We start with a nanobody that sits across the strands and C-terminal tail of its target, the sulfur carrier subunit of molybdopterin synthase.

Here is the target: MIKVLFFAQTRELVGVDSVDVEANFDTVESLRAHLAEQEGKWSLALEAGKLLAAVNQSIVPLETTLQDGDEVAFFPPVTGG

And here is the starting binder: QVQLQESGGGLVQAGGSLRLSCAASGRGIRIEWMGWFRQAPGKEREFVAAVIVEDGRTYNADSVKGRFTISRDNAKNTVSLQMNSLKPEDTAVYYCAAEVRDPSTGEYYFYWGQGTQVTVSS

The predicted pose of the binder on its target:
Amino acid sequence: MIKVLFFAQTRELVGVDSVDVEANFDTVESLRAHLAEQEGKWSLALEAGKLLAAVNQSIVPLETTLQDGDEVAFFPPVTGG
Amino acid sequence: QVQLQESGGGLVQAGGSLRLSCAASGRGIRIEWMGWFRQAPGKEREFVAAVIVEDGRTYNADSVKGRFTISRDNAKNTVSLQMNSLKPEDTAVYYCAAEVRDPSTGEYYFYWGQGTQVTVSS
Repeated sequence: MIKVLFFAQTRELVGVDSVDVEANFDTVESLRAHLAEQEGKWSLALEAGKLLAAVNQSIVPLETTLQDGDEVAFFPPVTGG
Repeated sequence: QVQLQESGGGLVQAGGSLRLSCAASGRGIRIEWMGWFRQAPGKEREFVAAVIVEDGRTYNADSVKGRFTISRDNAKNTVSLQMNSLKPEDTAVYYCAAEVRDPSTGEYYFYWGQGTQVTVSS
């Protein structure tokens, strides 16, 4: 299982603090894309271009490989205004 | 509106330490997280570290893990970055950043400080 955490604006948009998913994703990007397919504001919250992602409290590129037991966190895009 | 004021930058020899501070000011604003980014000449601004206000969790870039420690002073809306074992590669302008929620509107805003120069000489 992989635990996925959401913070700030991202948490507000998806409506949950966290989800648990099966470890069936090769990379953070594949996980992001899967979660973004959900209805509601998930695709908006997890838009790829400006999102920060962490694996086990280290901020990493979206191409980073995932393993079972990893903790992933998504932060809102870093933009002005 | 939130204002971010950095301090503590300067010149230091490789292997040395610096402590950066950032004070956030503003009324009626809920800070969700605070952190540090840096930008070296000719490079894009990159993430360094962040702390989540609600639960105190911290996040670090891999390149600084184990050398830099972010901390927050709950009483003062101040975040600090303790930078140890500094390398010439750490030379950059360091920017404080914060994401805040306006409780009256529910809107989220992202703020940058003006930056403080850190130079690490060999």

Every structure and binding outcome here is computed rather than measured. Numbering runs sequentially along each chain, without an antibody scheme.

The binder's CDR2 covers a hydrophobic patch around target Phe7 and Phe75. Its CDR3 reaches from target Ala8, Gln9 and Glu12 to the tail, where framework residues help enclose target Val78.

Our first trial is p.Tyr59Ile, and the binder bearing it is predicted to engage the target far less tightly than the parent sequence, our best design so far. In CDR2, Tyr59 lies against target Phe7, Ala54, Gln57, Ala73 and Phe75. With isoleucine, no reliable pose emerges, perhaps because a short, branched side chain cannot span that patch. We keep tyrosine.

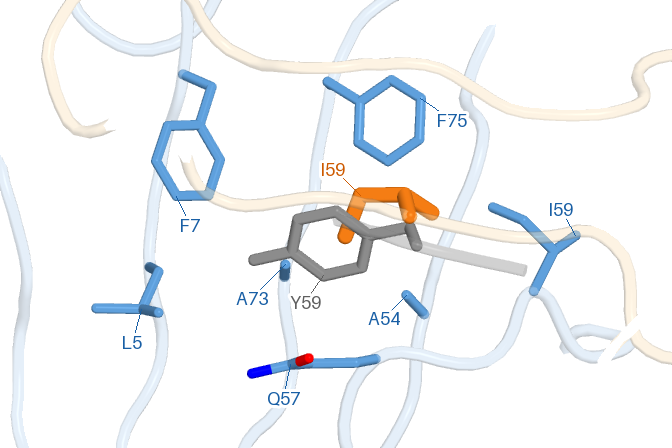
Here is p.Tyr59Ile near target Phe7 and Phe75, with the old side chain gray, the new one orange and target residues blue. The close-ups each come from a single predicted structure, whose polar contacts are dashed; only those that persist from model to model count as bonds in the text.

Next, p.Tyr108Phe seems to leave predicted complex formation unaffected relative to the parent sequence. Either ring at this CDR3 position rests on target Ala8, Gln9 and Glu12, so the hydroxyl looks dispensable. Binder Trp33 loses touch with target Phe75, and the mutation is not retained.

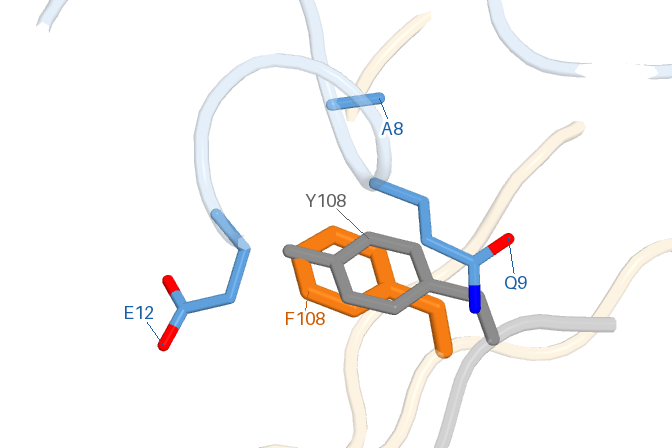
We see p.Tyr108Phe beside target Ala8, Gln9 and Glu12.

In the modelled complex, the p.Asp55Asn/p.Glu99Lys variant binds far less favorably than the parent sequence. Beforehand, Asp55 in CDR2 only grazes target Phe7, while Glu99 in CDR3 touches target Pro76. The variant cannot be placed reliably, and those contacts don't tell us why. We set the pair aside.

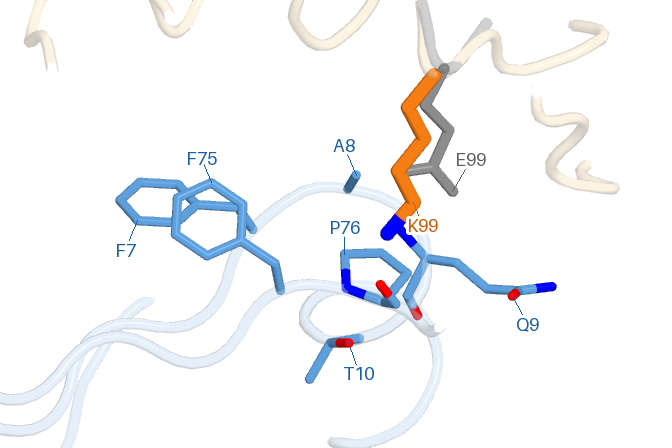
The p.Glu99Lys mutation is laid onto the earlier pose, near target Gln9 and Pro76.

The fourth trial, p.Glu99Lys/p.Phe110Asp, leaves the binder's predicted hold tighter than that of the parent sequence. Lys99 keeps target Pro76 and also reaches Gln9. Nearby in CDR3, Phe110 leans on target Val78 and Thr79; aspartate keeps the Val78 contact and hydrogen-bonds to both the backbone and side chain of Thr79. Binder Trp33 also trades target Phe75 for Val78. The new bonds plausibly help, but neither mutation is tested alone. Both go forward.

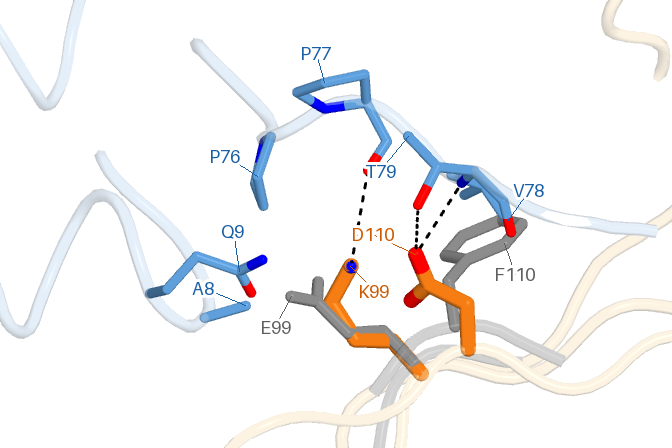
Here p.Glu99Lys/p.Phe110Asp appears with target Gln9, Pro76, Val78 and Thr79.

Given p.Tyr108Met, we would expect greatly diminished binding compared with this new parent sequence. Methionine still touches target Ala8 and Gln9 but gives up Glu12, which pairs with binder Arg101, and binder Lys99 loses target Gln9. A flexible chain may be a poor substitute for a flat ring here, so tyrosine stays.

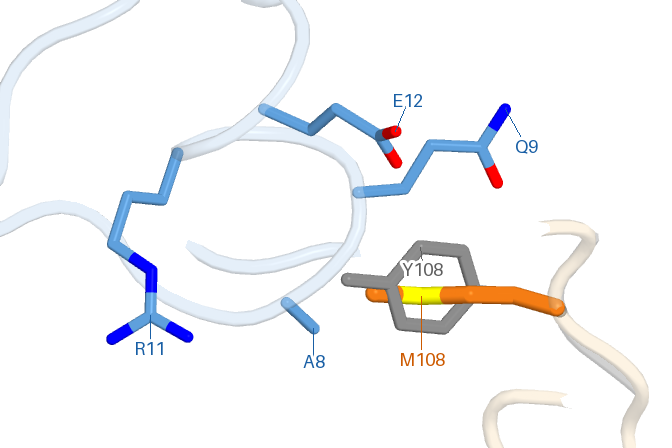
This is p.Tyr108Met beside target Ala8, Gln9 and Glu12.

The binder bearing p.Trp33Leu/p.Glu54Asp/p.Tyr108Gly/p.Asp110Arg is predicted to engage far less tightly than the parent sequence. The original residues respectively touch target Val78, form a salt bridge with Arg11, cover Ala8 and Gln9, and hydrogen-bond to Thr79. With so much changed and no dependable pose, we cannot apportion blame, and we keep none of it.

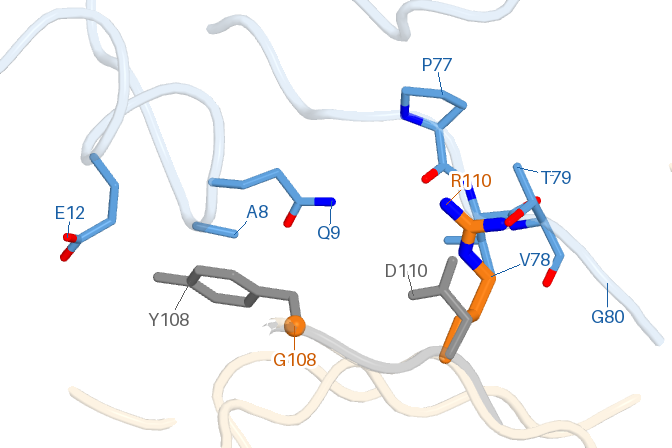
Laid onto the earlier pose, p.Tyr108Gly/p.Asp110Arg appears with target Gln9, Val78 and Thr79.

Relative to the parent sequence, p.Trp33Tyr seems to strongly favor complex formation in the prediction. Tryptophan at this CDR1 position contacts only target Val78. Tyrosine touches both Phe75 and Val78 and hydrogen-bonds to the target backbone at Pro76 and Val78. Its hydroxyl can both donate and accept, which probably suits this exposed backbone. Framework residues Phe37, Arg45 and Phe47 also gain contacts with target Pro77, Gly80 and Leu52, respectively. We carry Tyr33 forward.

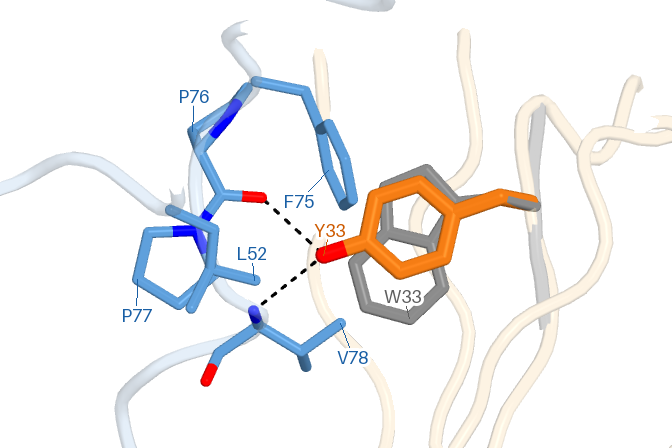
We see p.Trp33Tyr among target Phe75, Pro76 and Val78.

As modelled, the p.Tyr108His variant binds about as favorably as the updated parent sequence. Histidine keeps target Gln9 but exchanges tyrosine's packing and backbone hydrogen bond at target Ala8 for a hydrogen bond to Glu12. Among other shifts, binder Glu32 loses its salt bridge to target Arg11. Another flat ring appears acceptable, but we stay with tyrosine.

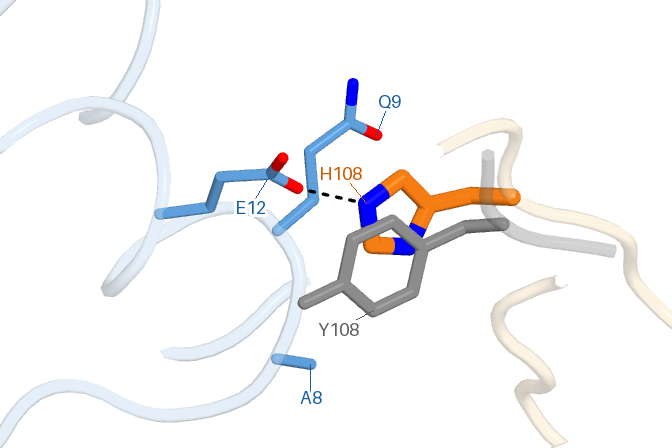
Here is p.Tyr108His with target Ala8, Gln9 and Glu12.

The ninth trial, p.Tyr33Ile/p.Tyr59Ile/p.Arg101Lys/p.Tyr108Met, leaves the predicted hold far looser than that of the parent sequence. Arg101 in CDR3 only brushes target Glu12, but the three tyrosines cover the target's tail, its Phe7 patch and its Ala8 region. Losing those rings together may explain why no convincing pose remains. The set is dropped.

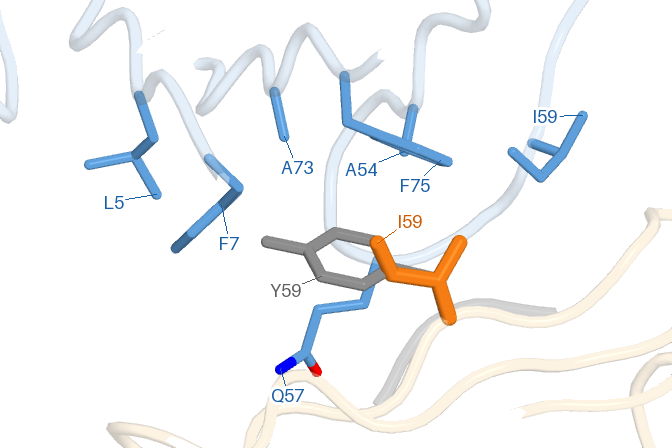
This view shows p.Tyr59Ile with target Phe7, Ala54 and Phe75.

Given p.Asp55Asn/p.Tyr109Thr, expected binding is essentially unaltered from the parent sequence. Binder residue 55 skims target Phe7 either way, and residue 109 in CDR3 makes no lasting contact. Binder Phe37 loses target Pro77, and we adopt neither mutation.

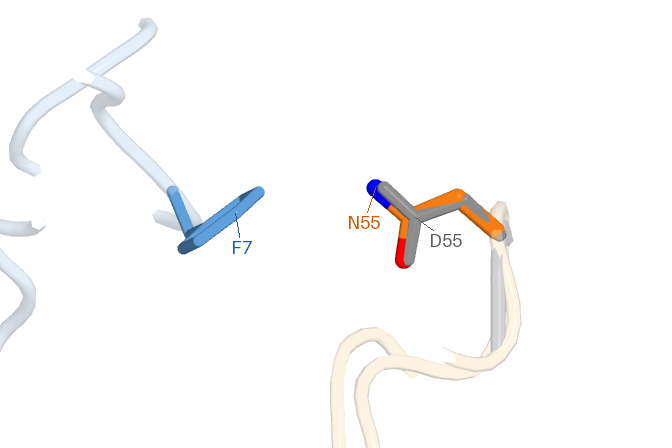
Here p.Asp55Asn is drawn with target Phe7.

The binder bearing p.Ile29Asp/p.Ile52Met/p.Asp55Gln/p.Ser104Arg is predicted to engage more tightly than the parent sequence. In CDR2, Ile52 touches only target Phe7, whereas methionine also reaches Phe75, and Gln55 settles against Phe7 where aspartate hardly met it. Binder positions 29 and 104 have no steady contact before or after, and binder Glu54 loses its salt bridge to target Arg11. Longer side chains may cover the aromatic patch better, though no mutation is isolated. All four go forward.

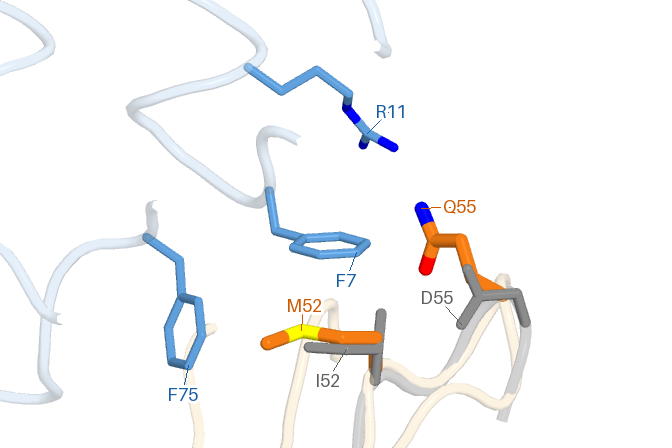
We see p.Ile52Met/p.Asp55Gln with target Phe7, Arg11 and Phe75.

Against that parent sequence, p.Glu54Gln seems to make little difference to predicted complex formation. Neither side chain holds a target contact from this CDR2 position, so the charge probably matters little now. Glutamate stays.

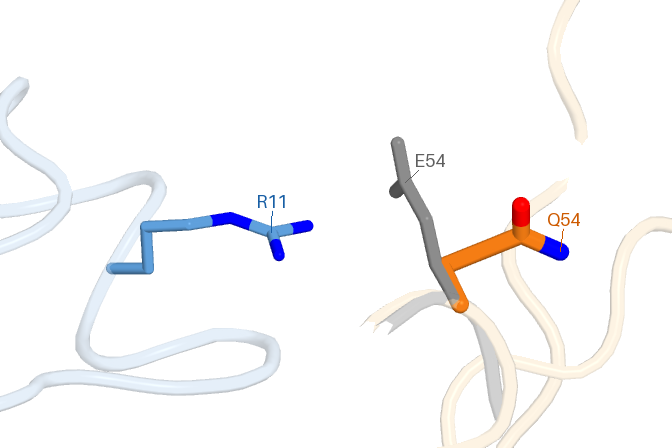
This is p.Glu54Gln, shown with target Arg11.

In the computed complex, the p.Arg57Tyr/p.Tyr108Phe variant binds about as favorably as the parent sequence. Position 57 in CDR2 keeps target Leu5 but swaps a salt bridge with Glu71 for contact with Phe7. Phe108 loses the hydrogen bond to target Ala8 and picks up Glu12, while binder Glu32 now bonds to that alanine's backbone. Gains and losses may cancel, and the pair is not kept.

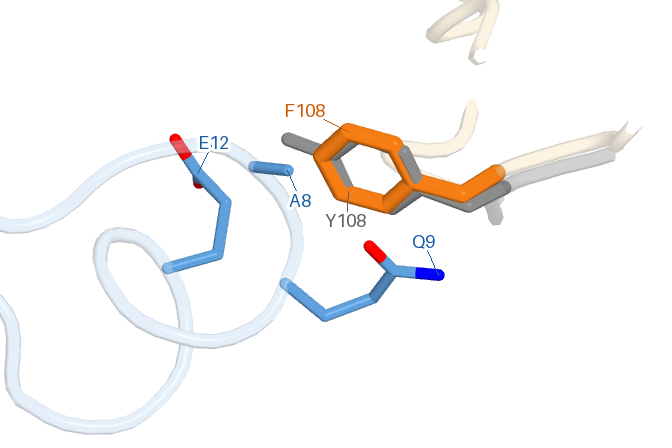
Here p.Tyr108Phe sits beside target Ala8, Gln9 and Glu12.

With p.Glu54Gly/p.Tyr59Val/p.Tyr108Lys/p.Asp110Ser, the predicted hold is far looser than that of the parent sequence. Glu54 has no steady contact to lose, but the other mutations remove the rings over target Phe7 and Ala8 and the carboxylate at target Thr79. There is no trustworthy pose to tell us which loss matters most, and we discard the set.

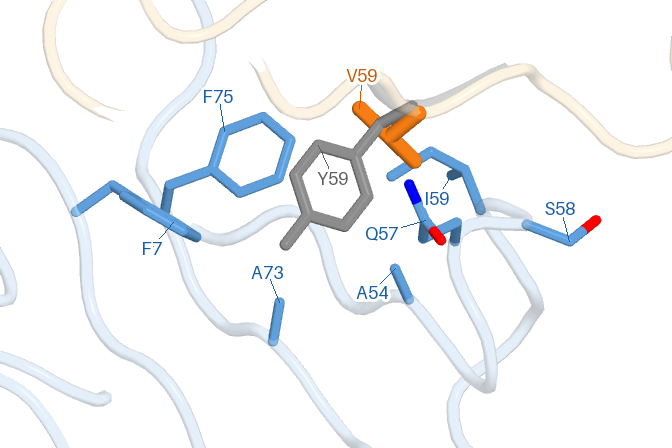
The p.Tyr59Val mutation is laid onto the earlier pose, near target Phe7, Ala73 and Phe75.

Given p.Asp110Leu, we would expect binding far below that of the parent sequence. Leucine touches target Val78 and Thr79, but its side chain cannot make aspartate's hydrogen bonds. Binder Trp112 also loses its bond to the Thr79 backbone, while binder Tyr33 and Lys99 lose target Phe75 and Val78, respectively. This suggests that polar pairing here helps organize the whole tail. Aspartate stays.

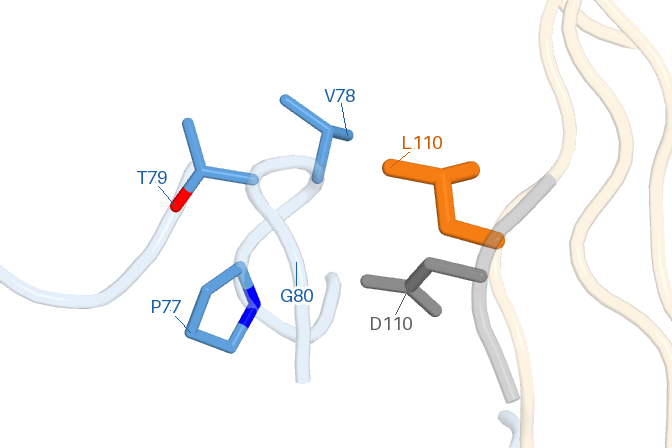
We see p.Asp110Leu beside target Val78 and Thr79.

The binder bearing p.Tyr33Leu is predicted to engage less tightly than the parent sequence. Leucine retains target Phe75 but loses Val78 and the hydrogen bonds to the tail's backbone. Hydrophobic contact alone apparently falls short, so we keep tyrosine.

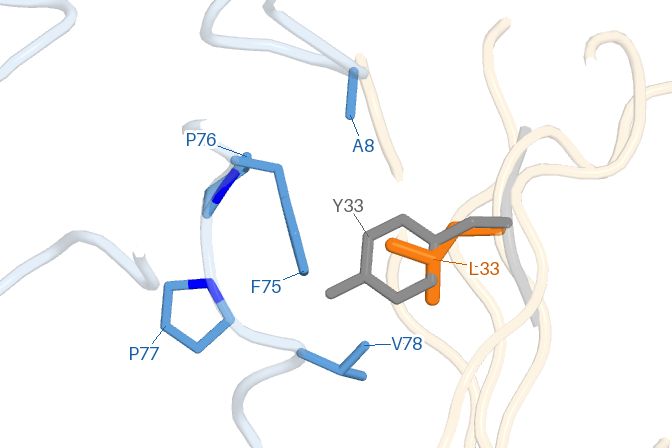
Here is p.Tyr33Leu with target Phe75, Pro76 and Val78.

The best design overall therefore carries p.Ile29Asp/p.Trp33Tyr/p.Ile52Met/p.Asp55Gln/p.Glu99Lys/p.Ser104Arg/p.Phe110Asp. Its interface is confidently modelled, and it is predicted to bind far better than the starting design.

Its sequence is: QVQLQESGGGLVQAGGSLRLSCAASGRGDRIEYMGWFRQAPGKEREFVAAVMVEQGRTYNADSVKGRFTISRDNAKNTVSLQMNSLKPEDTAVYYCAAKVRDPRTGEYYDYWGQGTQVTVSS

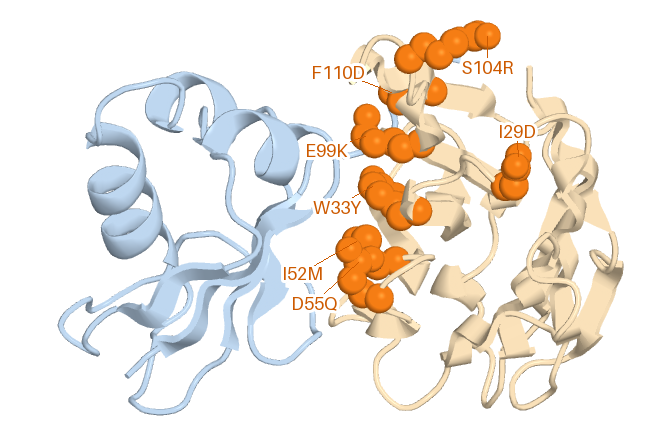
The whole final complex shows the target in pale blue and the binder in pale orange, with side chains that differ from the start as orange spheres.

So what does this target want? Along its tail, the predictions favor packing combined with hydrogen bonds, supplied by binder Tyr33 and Asp110, with Lys99 and Trp112 alongside. Over target Phe7 and Phe75, they favor the broad ring of binder Tyr59, possibly helped by the longer Met52 and Gln55. At binder position 108 they favor a flat ring, whether tyrosine, phenylalanine or histidine, while the charges at 54 and 57 look negotiable. What they disfavor is an aliphatic side chain in place of the rings at binder positions 33, 59 and 108, or of the aspartate at 110.